The target is the inorganic diphosphatase of a Verrucomicrobiota bacterium.

Target sequence: MESRLVGVIEAEQSEDGKTERNDRLIAVAAKSQTHAEIKSLSDVSPALLKEIEHFFISYNQERGKKFRPLGRYGPKRAERLVKKQTRKARRRK

Starting nanobody, numbered sequentially along the chain: QVQLQESGGGLVQAGGSLRLSCAASGSFTSNTVVGWYRQAPGKQRELVAHSLPLPLFAYADSVKGRFTISRDNAKNTVYLQMNSLKPEDTAVYYCNAVDLFSSSSGGDYWGQGTQVTVSS

Structure prediction before any mutation:
Amino acid sequence: MESRLVGVIEAEQSEDGKTERNDRLIAVAAKSQTHAEIKSLSDVSPALLKEIEHFFISYNQERGKKFRPLGRYGPKRAERLVKKQTRKARRRK
Amino acid sequence: QVQLQESGGGLVQAGGSLRLSCAASGSFTSNTVVGWYRQAPGKQRELVAHSLPLPLFAYADSVKGRFTISRDNAKNTVYLQMNSLKPEDTAVYYCNAVDLFSSSSGGDYWGQGTQVTVSS
């Protein structure tokens, strides 16, 4: 089943004084009929997005890492991030 | 009370594909986050992908475009389709389930893991 990018939660992750980008690409099932054409993160309730971010923060904190959301952005920015990963590796060290 | 069982791992050549399954003994709720994580030797466990509430999915940068998570609630199963595999994808892959909105501590479940080995 294909998925369609609807946005990105841009973030940093810190461990032992080292900070790196740790962006989370957000997608929806391409043929979802239950959730009428979610096209962007702006179509998702702010309360749900807040709980998703809290989940990411809490999960990393339990593993000794600080996850800091920098912003929520739409599909065009998410696509640009995917496109650029071949020029510059987005791996975590 | 939920038990998770991963399957579908194995040895595959670079460029190949595998499909992992995570079957649950109980029903996932609409608020259950089911995730795939992986741990390579000598490294910490890292996020691969999540199935989030609504039909939302989250991916780590390193796997987007190559891996696809999907969820079949009728079968209480979450899948990870892994395409264009690389040797750096070699790891034990773990399934995890967490209730996103639970105010109690009862919802963090892990499977036993399944080995994926990608040869060059």

Every structure and effect described here is a computed prediction, and none comes from a binding experiment.

What does P55Y + L100D do to the starting nanobody? The pair is favored by the calculation, and this design becomes the parent sequence for further replacements. In CDR2, Y55 keeps the proline's contact with target H35 and adds a backbone hydrogen bond to target A29, plausibly because tyrosine has the backbone NH that proline lacks. In CDR3, D100 gives up the leucine's contacts with target E51 and F55. Neither replacement can be credited alone.

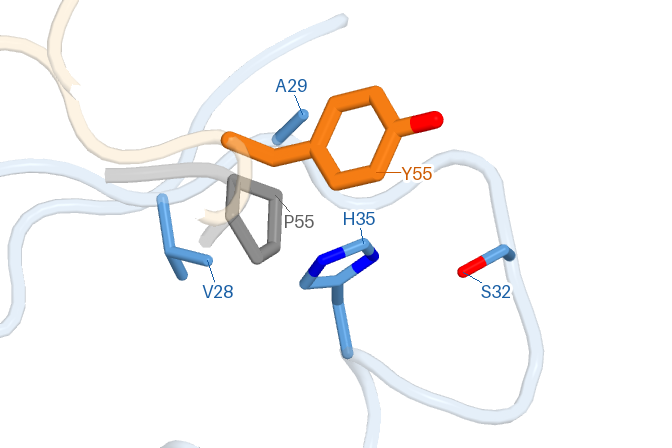
P55Y, with the old side chain gray, the new one orange, and target V28, A29, S32 and H35 blue. In every panel, a dashed line is a polar contact in that particular model; the text counts only contacts that most of the models share.

How does F57W + Y59D fare in CDR2? It brings a large predicted loss. In the parent sequence, F57 and Y59 pair their backbones with target strand residues A27 and L25, and F57 lies against target V28 and A29. The new design cannot be placed reliably on the target, so disrupted strand pairing is only a possible explanation.

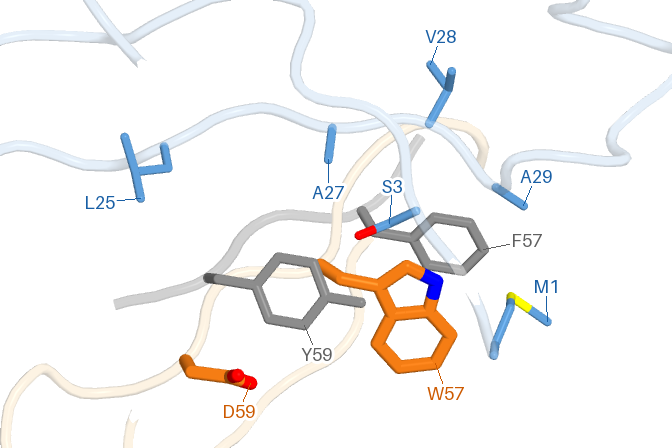
F57W + Y59D beside target L25, A27, V28 and A29.

Does S103R in CDR3 make a difference? The prediction is essentially unchanged, and serine stays. Neither residue holds a steady contact with the target, although nanobody Y37 gains a hydrogen bond to target Y59.

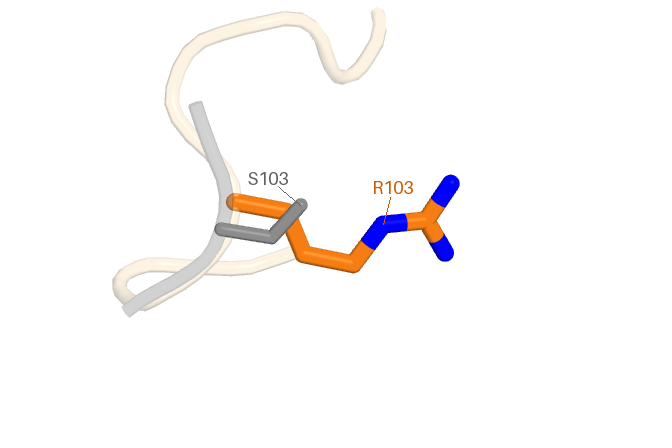
S103R, with no target residue near enough to draw.

What follows from F57S + A58F? The calculation strongly disfavors it and finds no dependable binding arrangement. Serine removes the ring that rests on target V28 and A29, while phenylalanine adds bulk where A58 just grazes target L25, I26 and F56. Lost packing, crowding or both could be responsible.

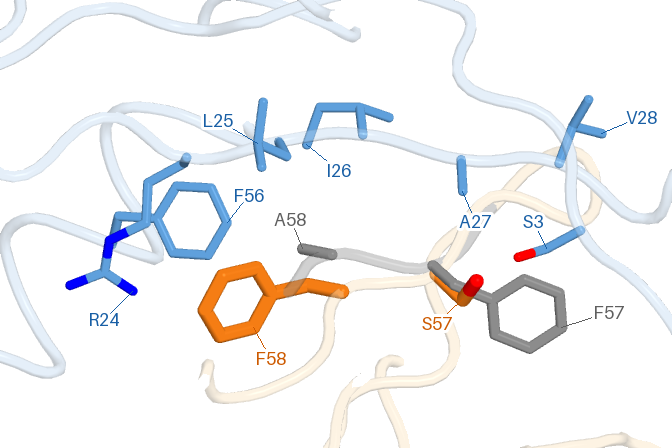
F57S + A58F near target L25, I26, A27, V28 and F56.

How does L56Y + F101I compare with the parent sequence? It is predicted to bind much more weakly. Y56 keeps the leucine's contact with target V28 and also reaches H35, V44 and L48, while I101 touches target E51, I52 and F55 just as phenylalanine does. Nanobody K64 loses target V82, but the contacts do not readily explain so large a drop.

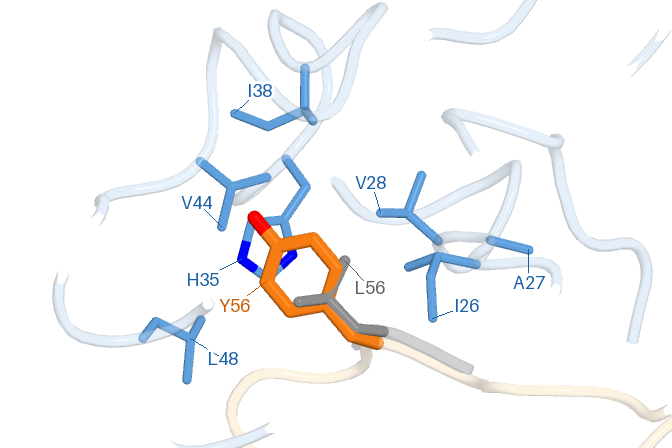
L56Y among target V28, H35, V44 and L48.

What is the effect of H50M in CDR2? It is predicted to be tolerated, without a gain, so histidine remains. Both side chains lie against F55 and F56 of a target helix, suggesting that this aromatic patch accepts either a ring or a flexible nonpolar chain.

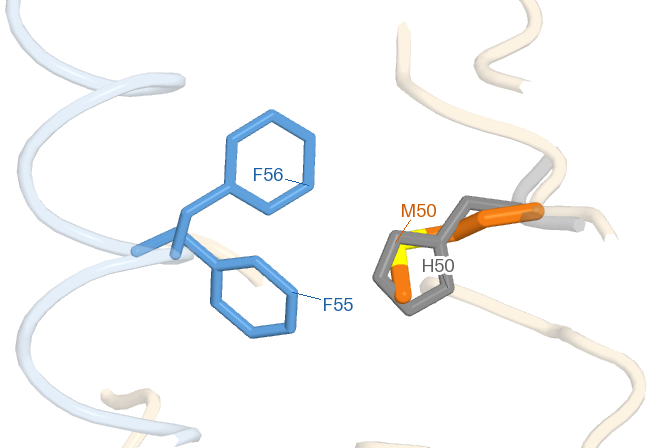
H50M with target F55 and F56.

Where does L56M leave the design? It comes out about level with the parent sequence and is not adopted. Methionine trades the leucine's contact with target V28 for target V44 and I52, and one hydrophobic contact may simply compensate for another.

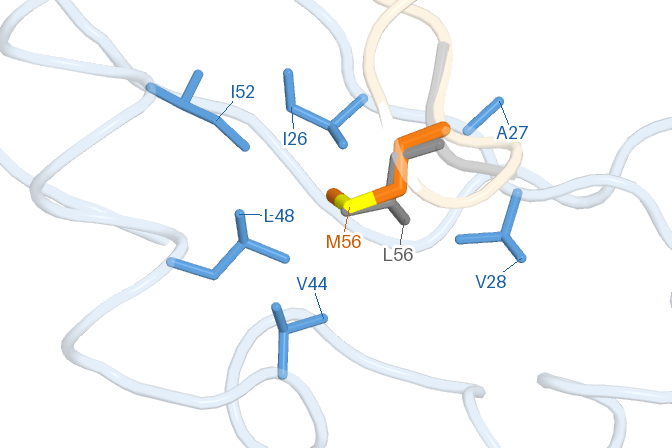
L56M near target V28, V44, L48 and I52.

What happens with Y59Q in the nanobody? The replacement is predicted to be damaging. Glutamine preserves the backbone hydrogen bond to target L25 and rests against that residue, and contacts appear elsewhere, including nanobody A58 with target F56. These changes do not account for the loss, though the tyrosine ring may help support the nanobody's own strand.

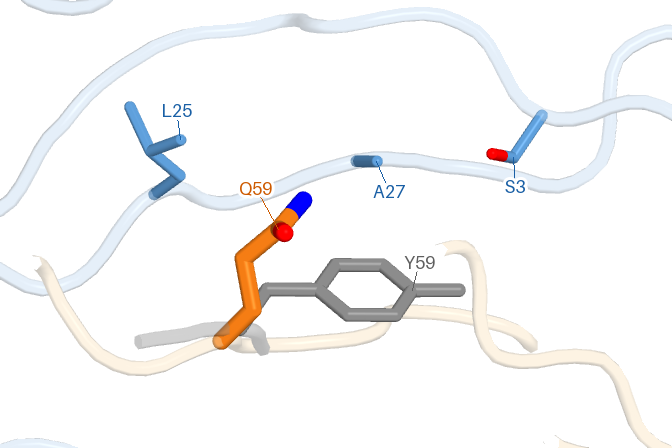
Y59Q beside target S3, L25 and A27.

How does the calculation treat Y55R? It shows no real preference, and tyrosine is retained. Arginine leans on target S32 in place of the tyrosine's contact with target H35 and backbone bond to A29, while nanobody D61 loses target L25. The bond to A29 therefore seems dispensable in this setting.

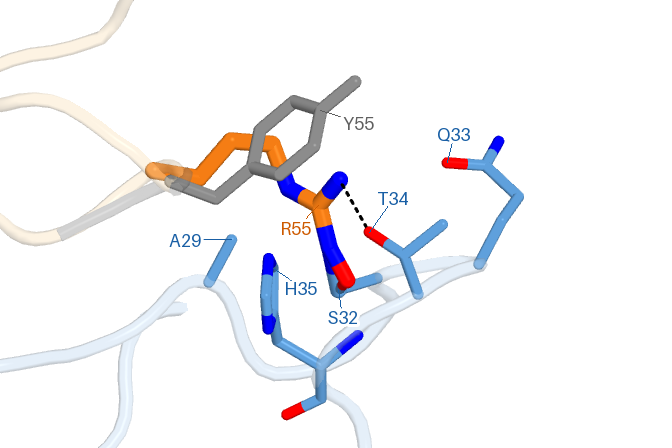
Y55R near target A29, S32 and H35.

What comes of Y59M + S102D? The result is a predicted loss. M59 keeps the backbone bond to target L25, but D102 presses a negative charge against target E51, which serine only brushes. Backbone hydrogen bonds from nanobody R45 to target K65 and from nanobody L54 to target H35 also disappear. Charge repulsion may contribute, as may removal of the tyrosine, in line with Y59Q.

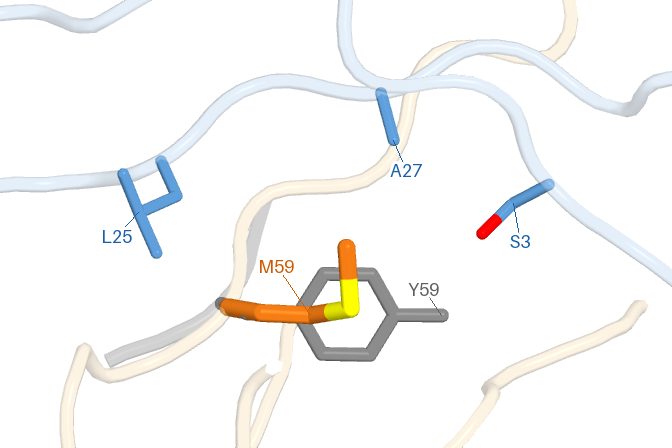
Y59M with target S3, L25 and A27.

Does F101L in CDR3 alter the prediction? This design is predicted to bind more tightly and becomes the parent sequence. Leucine meets target E51, I52 and F55 as phenylalanine does, and nanobody L54 loses its backbone bond to target H35, so the contacts offer no clear reason. Leucine may fit the helix surface more comfortably. The earlier isoleucine comes paired with L56Y and allows no direct comparison.

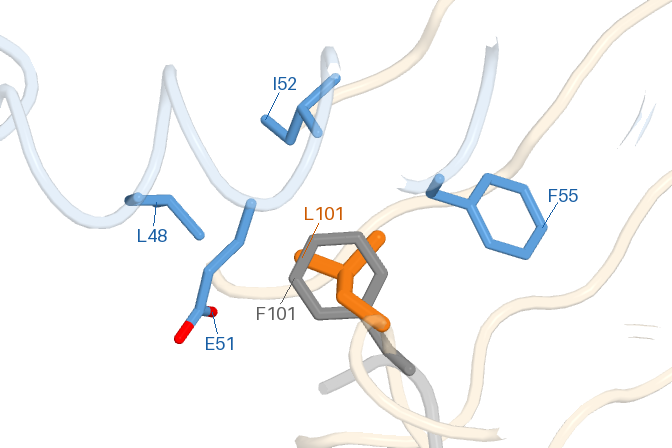
F101L against target L48, E51, I52 and F55.

What does Y55W bring? Its computed effect is neutral, leaving the parent sequence as it is. Tryptophan reproduces the tyrosine's backbone bond to target A29 and its packing against target A29 and H35, so the larger ring appears to add nothing useful.

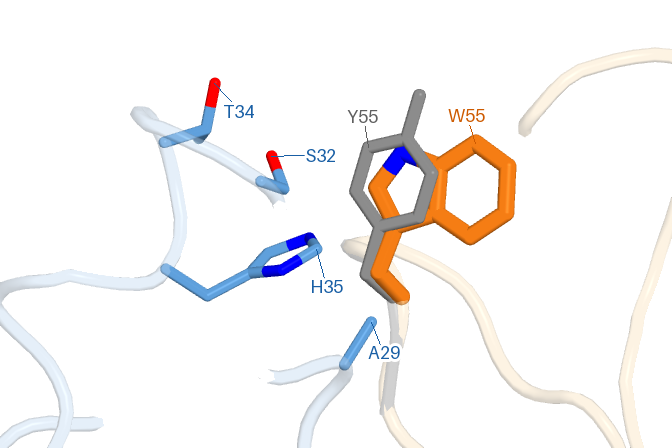
Y55W beside target A29, S32, T34 and H35.

How does F57W + S105Y turn out? It is predicted to be severely damaging. W57 keeps the backbone bond to target A27 and contact with A29, but leaves target V28 and touches E2 and S3. Y105, like serine, sits against target E62, and nanobody D61 gains a backbone bond to target D23. Every design replacing F57 fares very poorly, which suggests that phenylalanine fits closely, although each carries a second replacement.

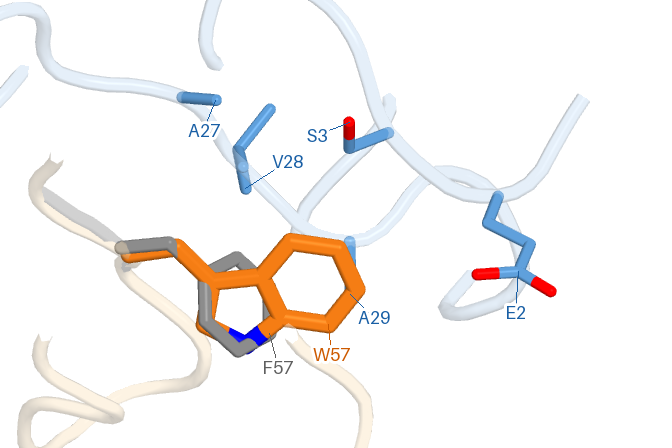
F57W among target E2, S3, A27, V28 and A29.

What about L54I in CDR2? The calculation disfavors it. Both isomers contact target L48, and nanobody Y37 gains a hydrogen bond to target Y59, leaving the loss unexplained by contacts. Branching next to the backbone may suit this loop less well.

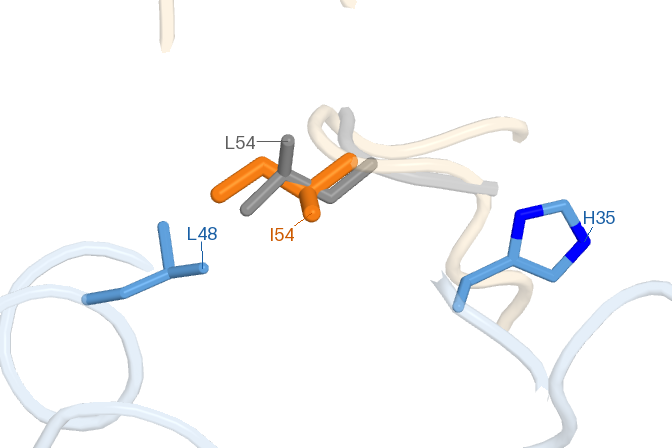
L54I near target H35 and L48.

What does S103R do in the parent sequence that carries L101? Here it gives a predicted gain and is carried forward. Where serine has no lasting contact, arginine lies along target F55, S58 and Y59, hydrogen bonds to S58 and forms a salt bridge with target E62. Nanobody V98 and D108 also settle against target Y59 as nanobody Y37 leaves it. Since S103R is neutral alongside F101, leucine may let CDR3 sit so that the long, positive side chain reaches the helix.

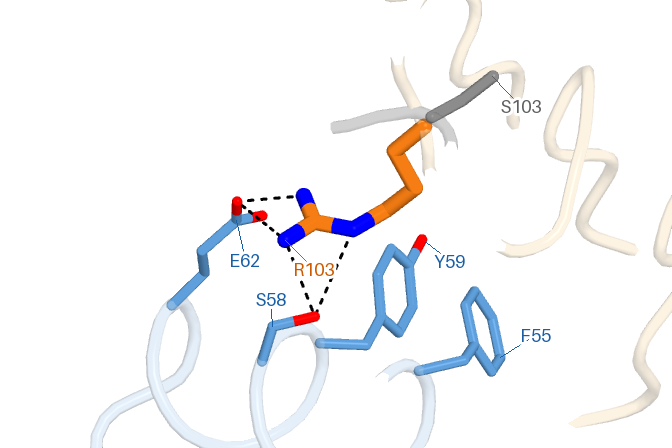
S103R with target F55, S58, Y59 and E62.

How does the design respond to D108N in CDR3? It is predicted to bind more weakly. Although close to the like-charged target E62, aspartate forms a salt bridge with target R63 and both touches and hydrogen bonds to target Y59. Asparagine holds none of these contacts, and the bond from nanobody N96 to target Y59 goes too. The negative charge apparently contributes more than it costs.

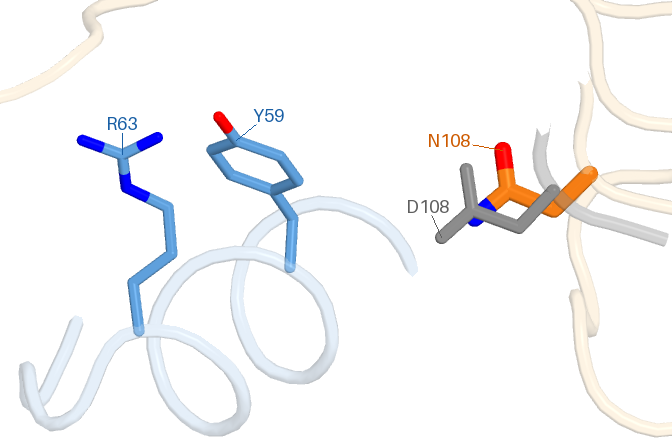
D108N beside target Y59 and R63.

What is the outcome of P53V in CDR2? A large predicted loss follows. Proline makes no steady target contact, and valine only skims target L48, but neighboring contacts shift: nanobody L54, Y55 and L56 lose target L48, S32 and V28, respectively. New contacts with target F56 and I38 do not appear to compensate. Proline probably serves by holding the loop in shape.

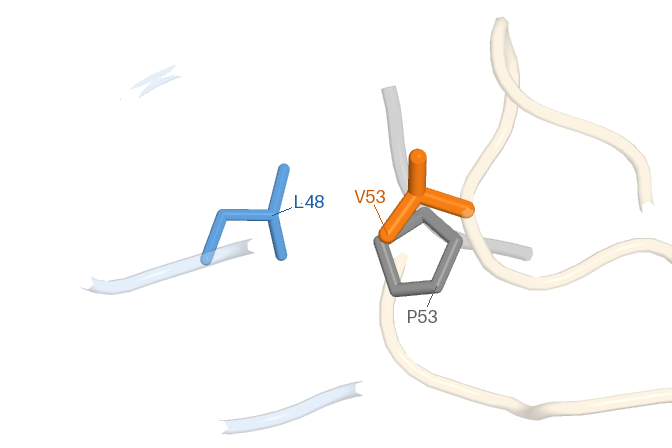
P53V near target L48.

The best design overall carries P55Y + L100D + F101L + S103R. It is strongly favored by the calculation over the starting nanobody, and its interface is modelled with moderate confidence.

Final sequence: QVQLQESGGGLVQAGGSLRLSCAASGSFTSNTVVGWYRQAPGKQRELVAHSLPLYLFAYADSVKGRFTISRDNAKNTVYLQMNSLKPEDTAVYYCNAVDDLSRSSGGDYWGQGTQVTVSS

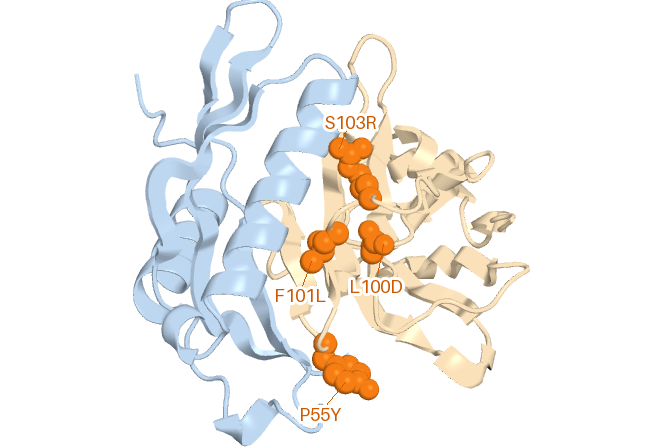
The final complex, with the target pale blue, the nanobody pale orange and the side chains that differ from the start as orange spheres.

For this target, the predictions favor a binder that pairs CDR2 with the target strand from L25 to A29 and covers the helix from L48 to R63. Along the strand, they prefer phenylalanine at nanobody position 57 and tyrosine at 59, with P53 and L54 in the preceding loop. Position 55 accepts tyrosine, tryptophan or arginine, and 56 accepts leucine or methionine. On the helix, they favor histidine or methionine at nanobody position 50, leucine at 101 together with arginine at 103 reaching target E62, and aspartate at 108 facing target Y59 and R63.

The predictions argue against beta-branched residues at nanobody positions 53 and 54, loss of the ring at 59 and removal of the charge at 108. Less certainly, because the replacements come in pairs, they also discourage changing F57, placing large rings at 56 or 58, and putting an acid at 102 beside target E51.